The target was an archaeal RelE/StbE replicon stabilization toxin. Its site spanned strands, helices and adjoining loops, mixing hydrophobic side chains with charged ones.

Target sequence: MTFKVLLDEEAYKNLKKLDHSVNLYIRSWLRKNLEGCEDPRIHGKELKGQYAGIWRYRVGDYRVCAQIRESESVILVVAIRHRSKAYGK

Starting nanobody (VHH) sequence: QVQLQESGGGLVQPGGSLRLSCAASGFDFEAFGMSWVRQAPGEGREWVSTIYAILDTTYYADSVKGRFTIARDNVKNTLYLLMDSLKSDDTAVYYCARQSWGSIRFAYWGQGTQVTVSS

This is the structural model for those sequences.
Amino acid sequence: MTFKVLLDEEAYKNLKKLDHSVNLYIRSWLRKNLEGCEDPRIHGKELKGQYAGIWRYRVGDYRVCAQIRESESVILVVAIRHRSKAYGK
Amino acid sequence: QVQLQESGGGLVQPGGSLRLSCAASGFDFEAFGMSWVRQAPGEGREWVSTIYAILDTTYYADSVKGRFTIARDNVKNTLYLLMDSLKSDDTAVYYCARQSWGSIRFAYWGQGTQVTVSS
């Protein structure tokens, strides 16, 4: 059972606004670490409190936040933010 | 309004090749995963291939792997299916389909283009 990475509309907009080199770096990281993986939790940390169920991944100076949807084998990226603006540093 | 228009189908001999195109409009083309799905006479729809948004990773049904190639051109907003080594079993109407936001489910379908592989 392997996972597929999808972005929601907000995350897509976050990614498109980033500088080109940062955009490529984040895409490369997602491709290497999450796309086709068997266990997406290895690379990240689950947030607490009001954000419980959201997983955060550290990608350079950025944070990628995602929902893990087991039944669909999908990692849904819901935000990509600079570490100074991200949920639960 | 989302529009998907397939073209490039036709009659071809076994072992032949075709390139299907799907012209897309009415949405941010690169934001969504796109697929080819086919329907043979008297059969249900069969998934053929998907290219996912953003990462451009590609997946193929076992029945077409090694013979078909999915590709997209984000400048021309066009999805392609390059079909090589065609067999009679590939005879079908081929549809292009677009995924929904944040889902592997298909929200929009084209009208289809007929591919017939016959000697």

Residues were numbered sequentially along each chain, without an antibody scheme. All complex structures were predicted, and effects on binding were computed from them rather than measured.

At the start, the binder's CDR1 gathered around target Tyr12. CDR2 reached from target Lys4 and Leu6 on a strand to Arg27 on a helix and Glu35 in a loop, while CDR3 met target Asp8, Glu9, Tyr12 and Arg69. Every swap was made in the binder, and each mutant was built on the incumbent, the best design so far.

Predicted affinity for the p.Ala31Val/p.Tyr52His/p.Ile104Met mutant went down. Ala31 had rested against target Tyr12 and Tyr52 against target Lys4 and Leu6, while Ile104 made only glancing contact. No reliable pose emerged. Valine may have crowded the tyrosine, or histidine covered the strand less well, but the swaps were not separated.

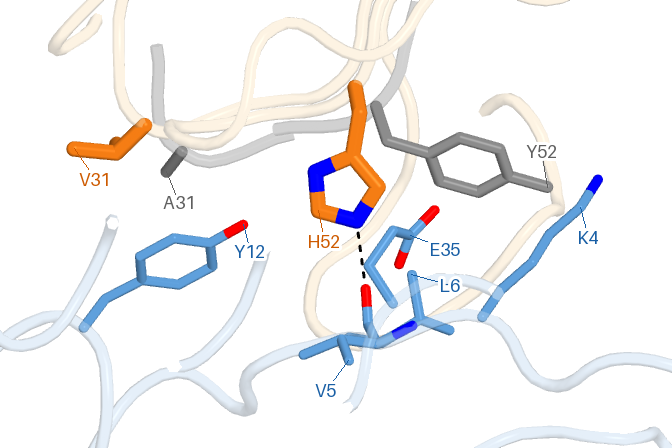
The p.Tyr52His and p.Ala31Val swaps, with old side chains gray, new ones orange, and target Lys4, Val5, Leu6, Tyr12 and Glu35 blue. These views use one predicted model apiece and draw its polar contacts as dashes; the discussion ignores those that don't recur across predictions.

With p.Glu30Trp in place, the target was predicted to be engaged worse than by the incumbent. Glu30 had hydrogen-bonded to target Tyr12 and formed a salt bridge with target Lys16. The mutant's placement was uncertain, but a neutral indole could not have kept that charge pairing.

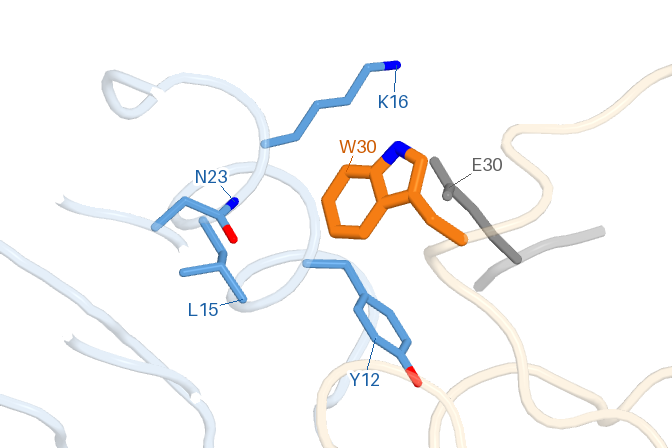
The p.Glu30Trp swap beside target Tyr12, Leu15, Lys16 and Asn23.

Relative to the incumbent, p.Trp101Ile was expected to bind worse. Trp101 had lain across target Asp8, Glu9 and Tyr12. Isoleucine, though also hydrophobic, probably lacked the broad, flat surface to cover that patch; the model gave no dependable pose to confirm this.

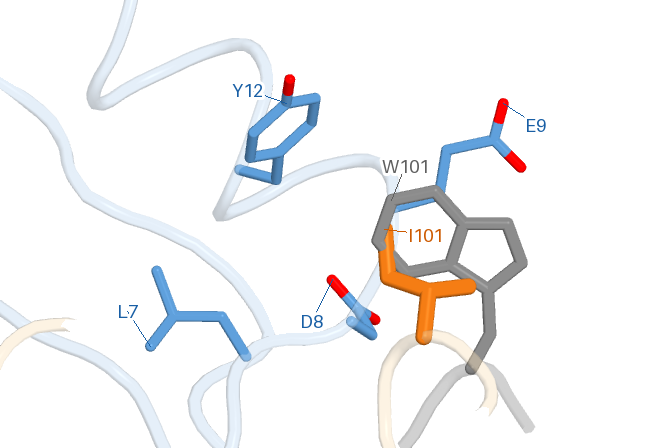
The p.Trp101Ile swap near target Leu7, Asp8, Glu9 and Tyr12.

The predicted effect of p.Glu30Tyr/p.Trp101Arg/p.Ile104Trp was weaker binding. The binder gave up the acid paired with target Lys16 and the indole over target Asp8, Glu9 and Tyr12, and added bulk near target Leu6. The new contacts were unresolved, and any of these changes could have mattered.

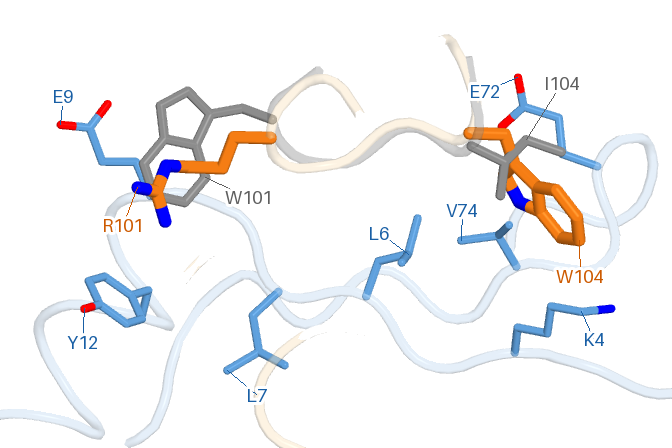
The p.Trp101Arg and p.Ile104Trp swaps with target Leu6, Glu9, Tyr12, Glu72 and Val74.

Predicted affinity for p.Ile54Leu/p.Gly102Ser fell. Ile54 had nestled among target Leu7, Tyr12 and Arg27, with a backbone hydrogen bond to the arginine, and Gly102 had made one to target Arg69. The mutant could not be placed confidently. Leucine's different branching may have fitted poorly, or serine may have strained the loop.

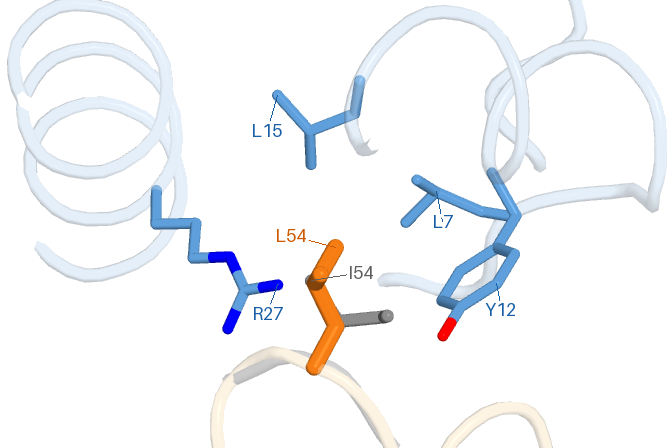
The p.Ile54Leu swap among target Leu7, Tyr12, Leu15 and Arg27.

With p.Asp28Tyr/p.Ala31Val/p.Tyr59Lys in place, modelled engagement was far worse than the incumbent's. Asp28 had hydrogen-bonded to target Tyr12, which Ala31 also touched. Tyr59 had leaned on target Lys4 and hydrogen-bonded to target Glu35. Without a trustworthy pose, crowding at target Tyr12 and repulsion between the lysines remained conjectures.

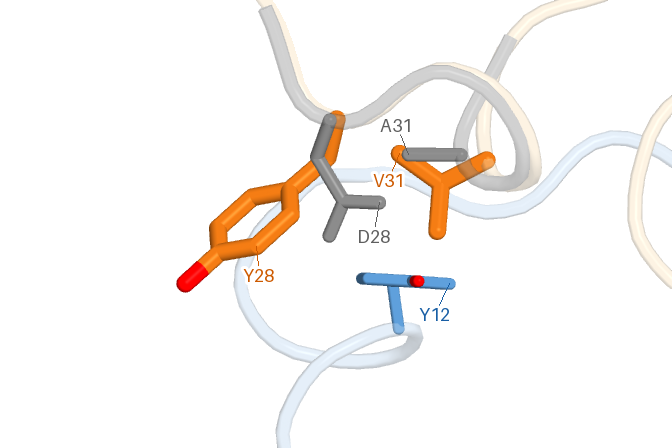
The p.Asp28Tyr and p.Ala31Val swaps around target Tyr12, laid onto the earlier design's pose.

Relative to the incumbent, still the starting design, p.Ile104Thr was predicted to bind better, and it was carried forward. Ile104 in CDR3 had grazed target Leu6, Glu72 and Val74; threonine grazed only Leu6. A smaller, polar side chain may have suited this rim position, where isoleucine seemed to bury little surface.

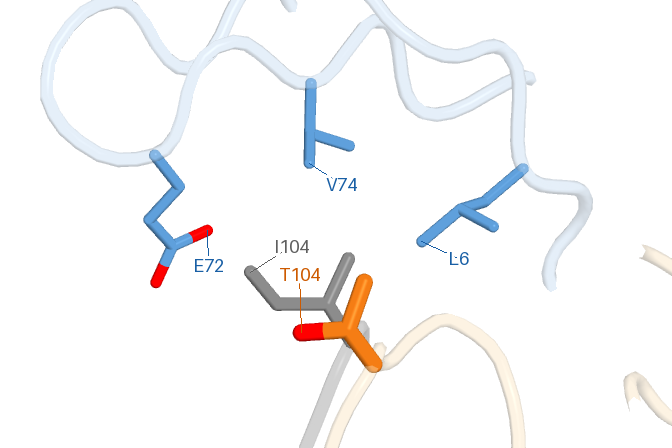
The p.Ile104Thr swap near target Leu6, Glu72 and Val74.

The computed effect of p.Ile54Val/p.Thr58Pro/p.Ser100Ala was stronger binding, and all three swaps were kept. Val54, a carbon smaller but still beta-branched, preserved the packing against target Leu7, Tyr12 and Arg27 and the backbone bond to Arg27. Positions 58 and 100 had no persistent target contact before or after, so the contacts did not explain the gain.

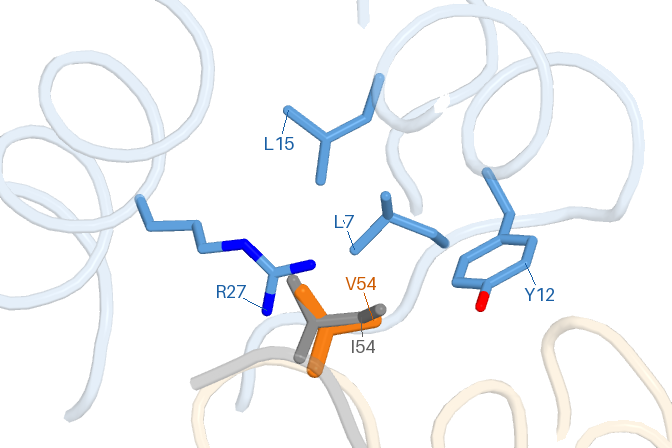
The p.Ile54Val swap among target Leu7, Tyr12, Leu15 and Arg27.

Predicted affinity for p.Asp28Ser/p.Val54Ile/p.Tyr59Val dropped sharply. Ser28 still touched target Tyr12 but lacked aspartate's hydrogen bond, and Val59 lost tyrosine's hydrogen bond to target Glu35. Binder Tyr52 also came away from target Leu6. Ile54 made the same contacts as valine, leaving the lost polar bonds as the likelier cause.

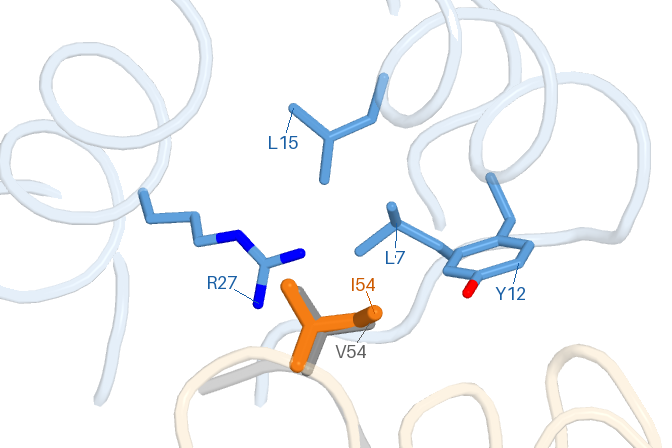
The p.Val54Ile swap among target Leu7, Tyr12, Leu15 and Arg27.

With p.Glu30Trp placed in the updated incumbent, predicted engagement was far worse. Glu30 had by then formed salt bridges with target Lys16 and Arg27, and its replacement left no convincing pose. Tested alone in a second background, the swap again suggested that these basic helical residues preferred an acid to a bulky aromatic.

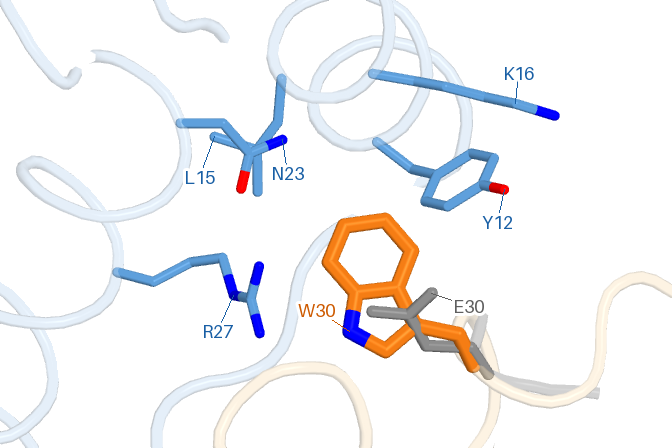
The p.Glu30Trp swap beside target Tyr12, Leu15, Lys16, Asn23 and Arg27.

Relative to the incumbent, p.Glu30Trp/p.Phe106Pro was expected to bind worse. Here Trp30 settled against target Tyr12 and Arg27, at the price of the salt bridges. Binder Val54 lost its backbone bond to target Arg27, and binder Leu55 its packing against target Arg31. Position 106 made no lasting contact either way. The new aromatic packing apparently did not cover the losses.

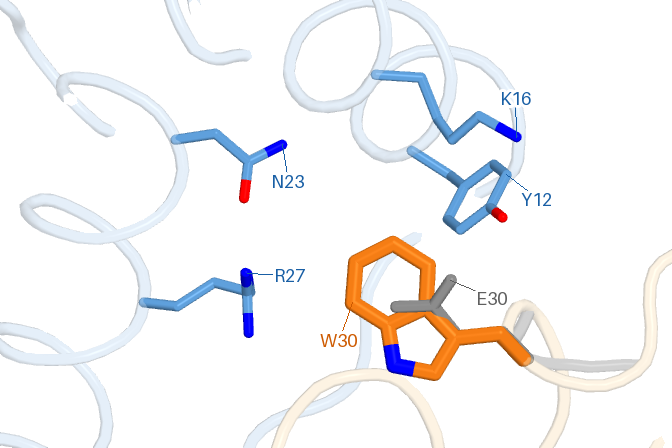
The p.Glu30Trp swap with target Tyr12, Lys16, Asn23 and Arg27.

The predicted effect of p.Tyr59Phe/p.Gly102Arg/p.Ser103Thr was much weaker binding. Phenylalanine lacked the hydroxyl for bonding to target Glu35. Gly102 had skimmed target Leu6, Leu7, Asp8, Arg69 and Leu76, and Ser103 had brushed the same Leu6. Arginine may have been too large there, or repelled by target Arg69, though the pose was too uncertain to tell.

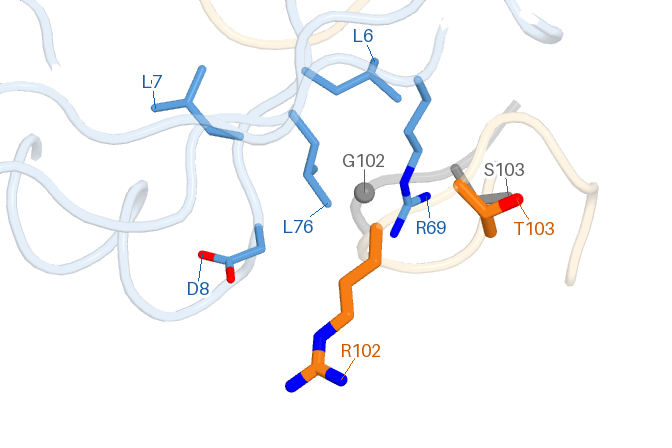
The p.Gly102Arg and p.Ser103Thr swaps with target Leu6, Leu7, Asp8, Arg69 and Leu76.

Predicted affinity for p.Ala31Gly/p.Gln99Leu went up, making this mutant the incumbent. Removing the methyl at position 31 reduced packing against target Tyr12 to a light touch, while neither Gln99 nor Leu99 held a target contact. Extra room for the tyrosine or a better-supported CDR3 was conceivable, but the contacts did not establish why the pair helped.

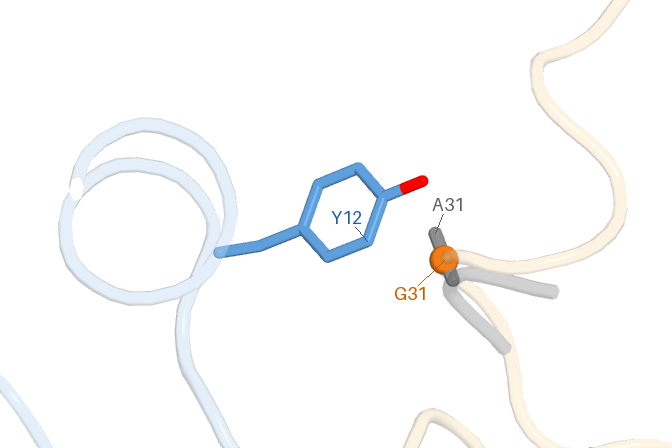
The p.Ala31Gly swap beside target Tyr12.

With p.Asp28Gln/p.Glu30Ile in place, the target was engaged far worse in the model. Asp28 had packed against and hydrogen-bonded to target Tyr12 while salt-bridging target Lys16; glutamine offered only a hydrogen bond to that lysine. Ile30 lost glutamate's salt bridge to target Arg27 and scarcely reached target Tyr12. Binder Val54's backbone bond to the arginine also disappeared. Neutralizing both acids probably spoiled CDR1's charge match with the helices.

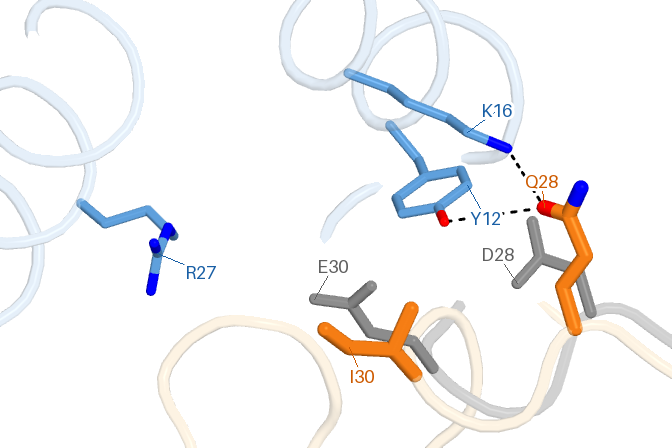
The p.Asp28Gln and p.Glu30Ile swaps with target Tyr12, Lys16 and Arg27.

Relative to the incumbent, p.Glu30Trp/p.Trp101Arg/p.Ser103Gly was predicted to bind worse. Trp30 traded the salt bridge for packing against target Tyr12 and Arg27, and binder Val54 again lost its backbone bond. Arg101 rested only on target Glu9, whereas tryptophan had also covered target Asp8 and Tyr12. Position 103 still brushed target Leu6, so the other swaps seemed more likely to be responsible.

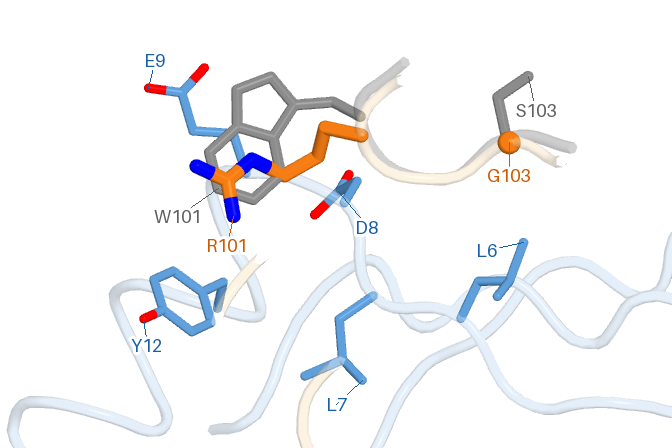
The p.Trp101Arg and p.Ser103Gly swaps with target Leu6, Leu7, Asp8, Glu9 and Tyr12.

The computed effect of p.Asp56Glu/p.Arg105Glu/p.Phe106Pro was stronger binding, and the swaps were retained. None of these positions, in CDR2 and CDR3, touched the target consistently before or after, but binder Val54 gained packing against target Leu15. Altered loop shape or a more negative charge may have helped indirectly; no single swap could be credited.

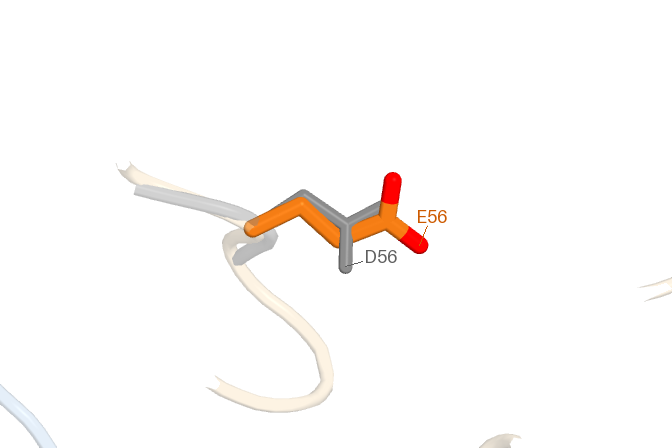
The p.Asp56Glu swap, with no target residue close enough to draw.

That mutant was the best overall and was predicted to bind far better than the start, with a confidently modelled interface. It carried p.Ala31Gly/p.Ile54Val/p.Asp56Glu/p.Thr58Pro/p.Gln99Leu/p.Ser100Ala/p.Ile104Thr/p.Arg105Glu/p.Phe106Pro.

Final sequence: QVQLQESGGGLVQPGGSLRLSCAASGFDFEGFGMSWVRQAPGEGREWVSTIYAVLETPYYADSVKGRFTIARDNVKNTLYLLMDSLKSDDTAVYYCARLAWGSTEPAYWGQGTQVTVSS

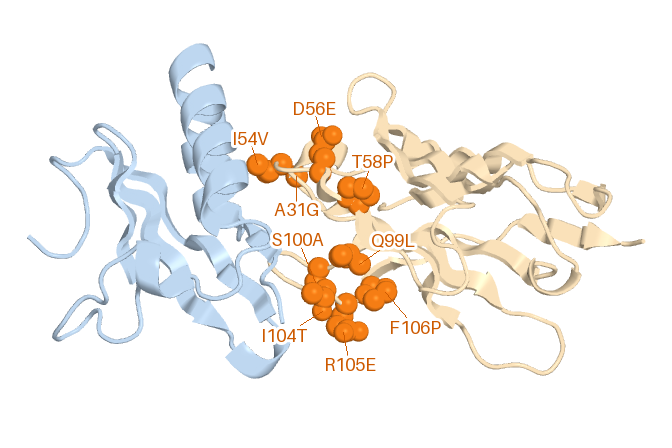
The whole final complex, with the target pale blue, the binder pale orange and side chains that differ from the start as orange spheres.

The predictions favored a binder that surrounded target Tyr12, with acids at positions 28 and 30 and tryptophan at 101. Both acids hydrogen-bonded to that tyrosine in the final model and had paired with target Lys16 or Arg27 in earlier ones, while the indole extended over target Asp8 and Glu9. In CDR2, the favored design placed a compact, beta-branched Val54 among target Leu7, Tyr12, Leu15 and Arg27, and kept Tyr59 against target Lys4 with its hydroxyl on target Glu35. Binder Tyr52 covered target Lys4 and Leu6. Binder Leu55 and Thr57, never varied, supplied packing around target Leu30 and a hydrogen bond to target Glu35, respectively.

Predicted gains came from mutants that kept this core while trimming side chains at 31, 54 or 104, or altering loop positions away from the target, though only threonine at 104 was shown to help alone. The clearest changes to avoid were tryptophan in place of Glu30 and isoleucine in place of Trp101. On the weaker evidence of combined swaps, the predictions also disfavored replacing Asp28, Tyr52 or Tyr59, and adding bulk at 31 or 102.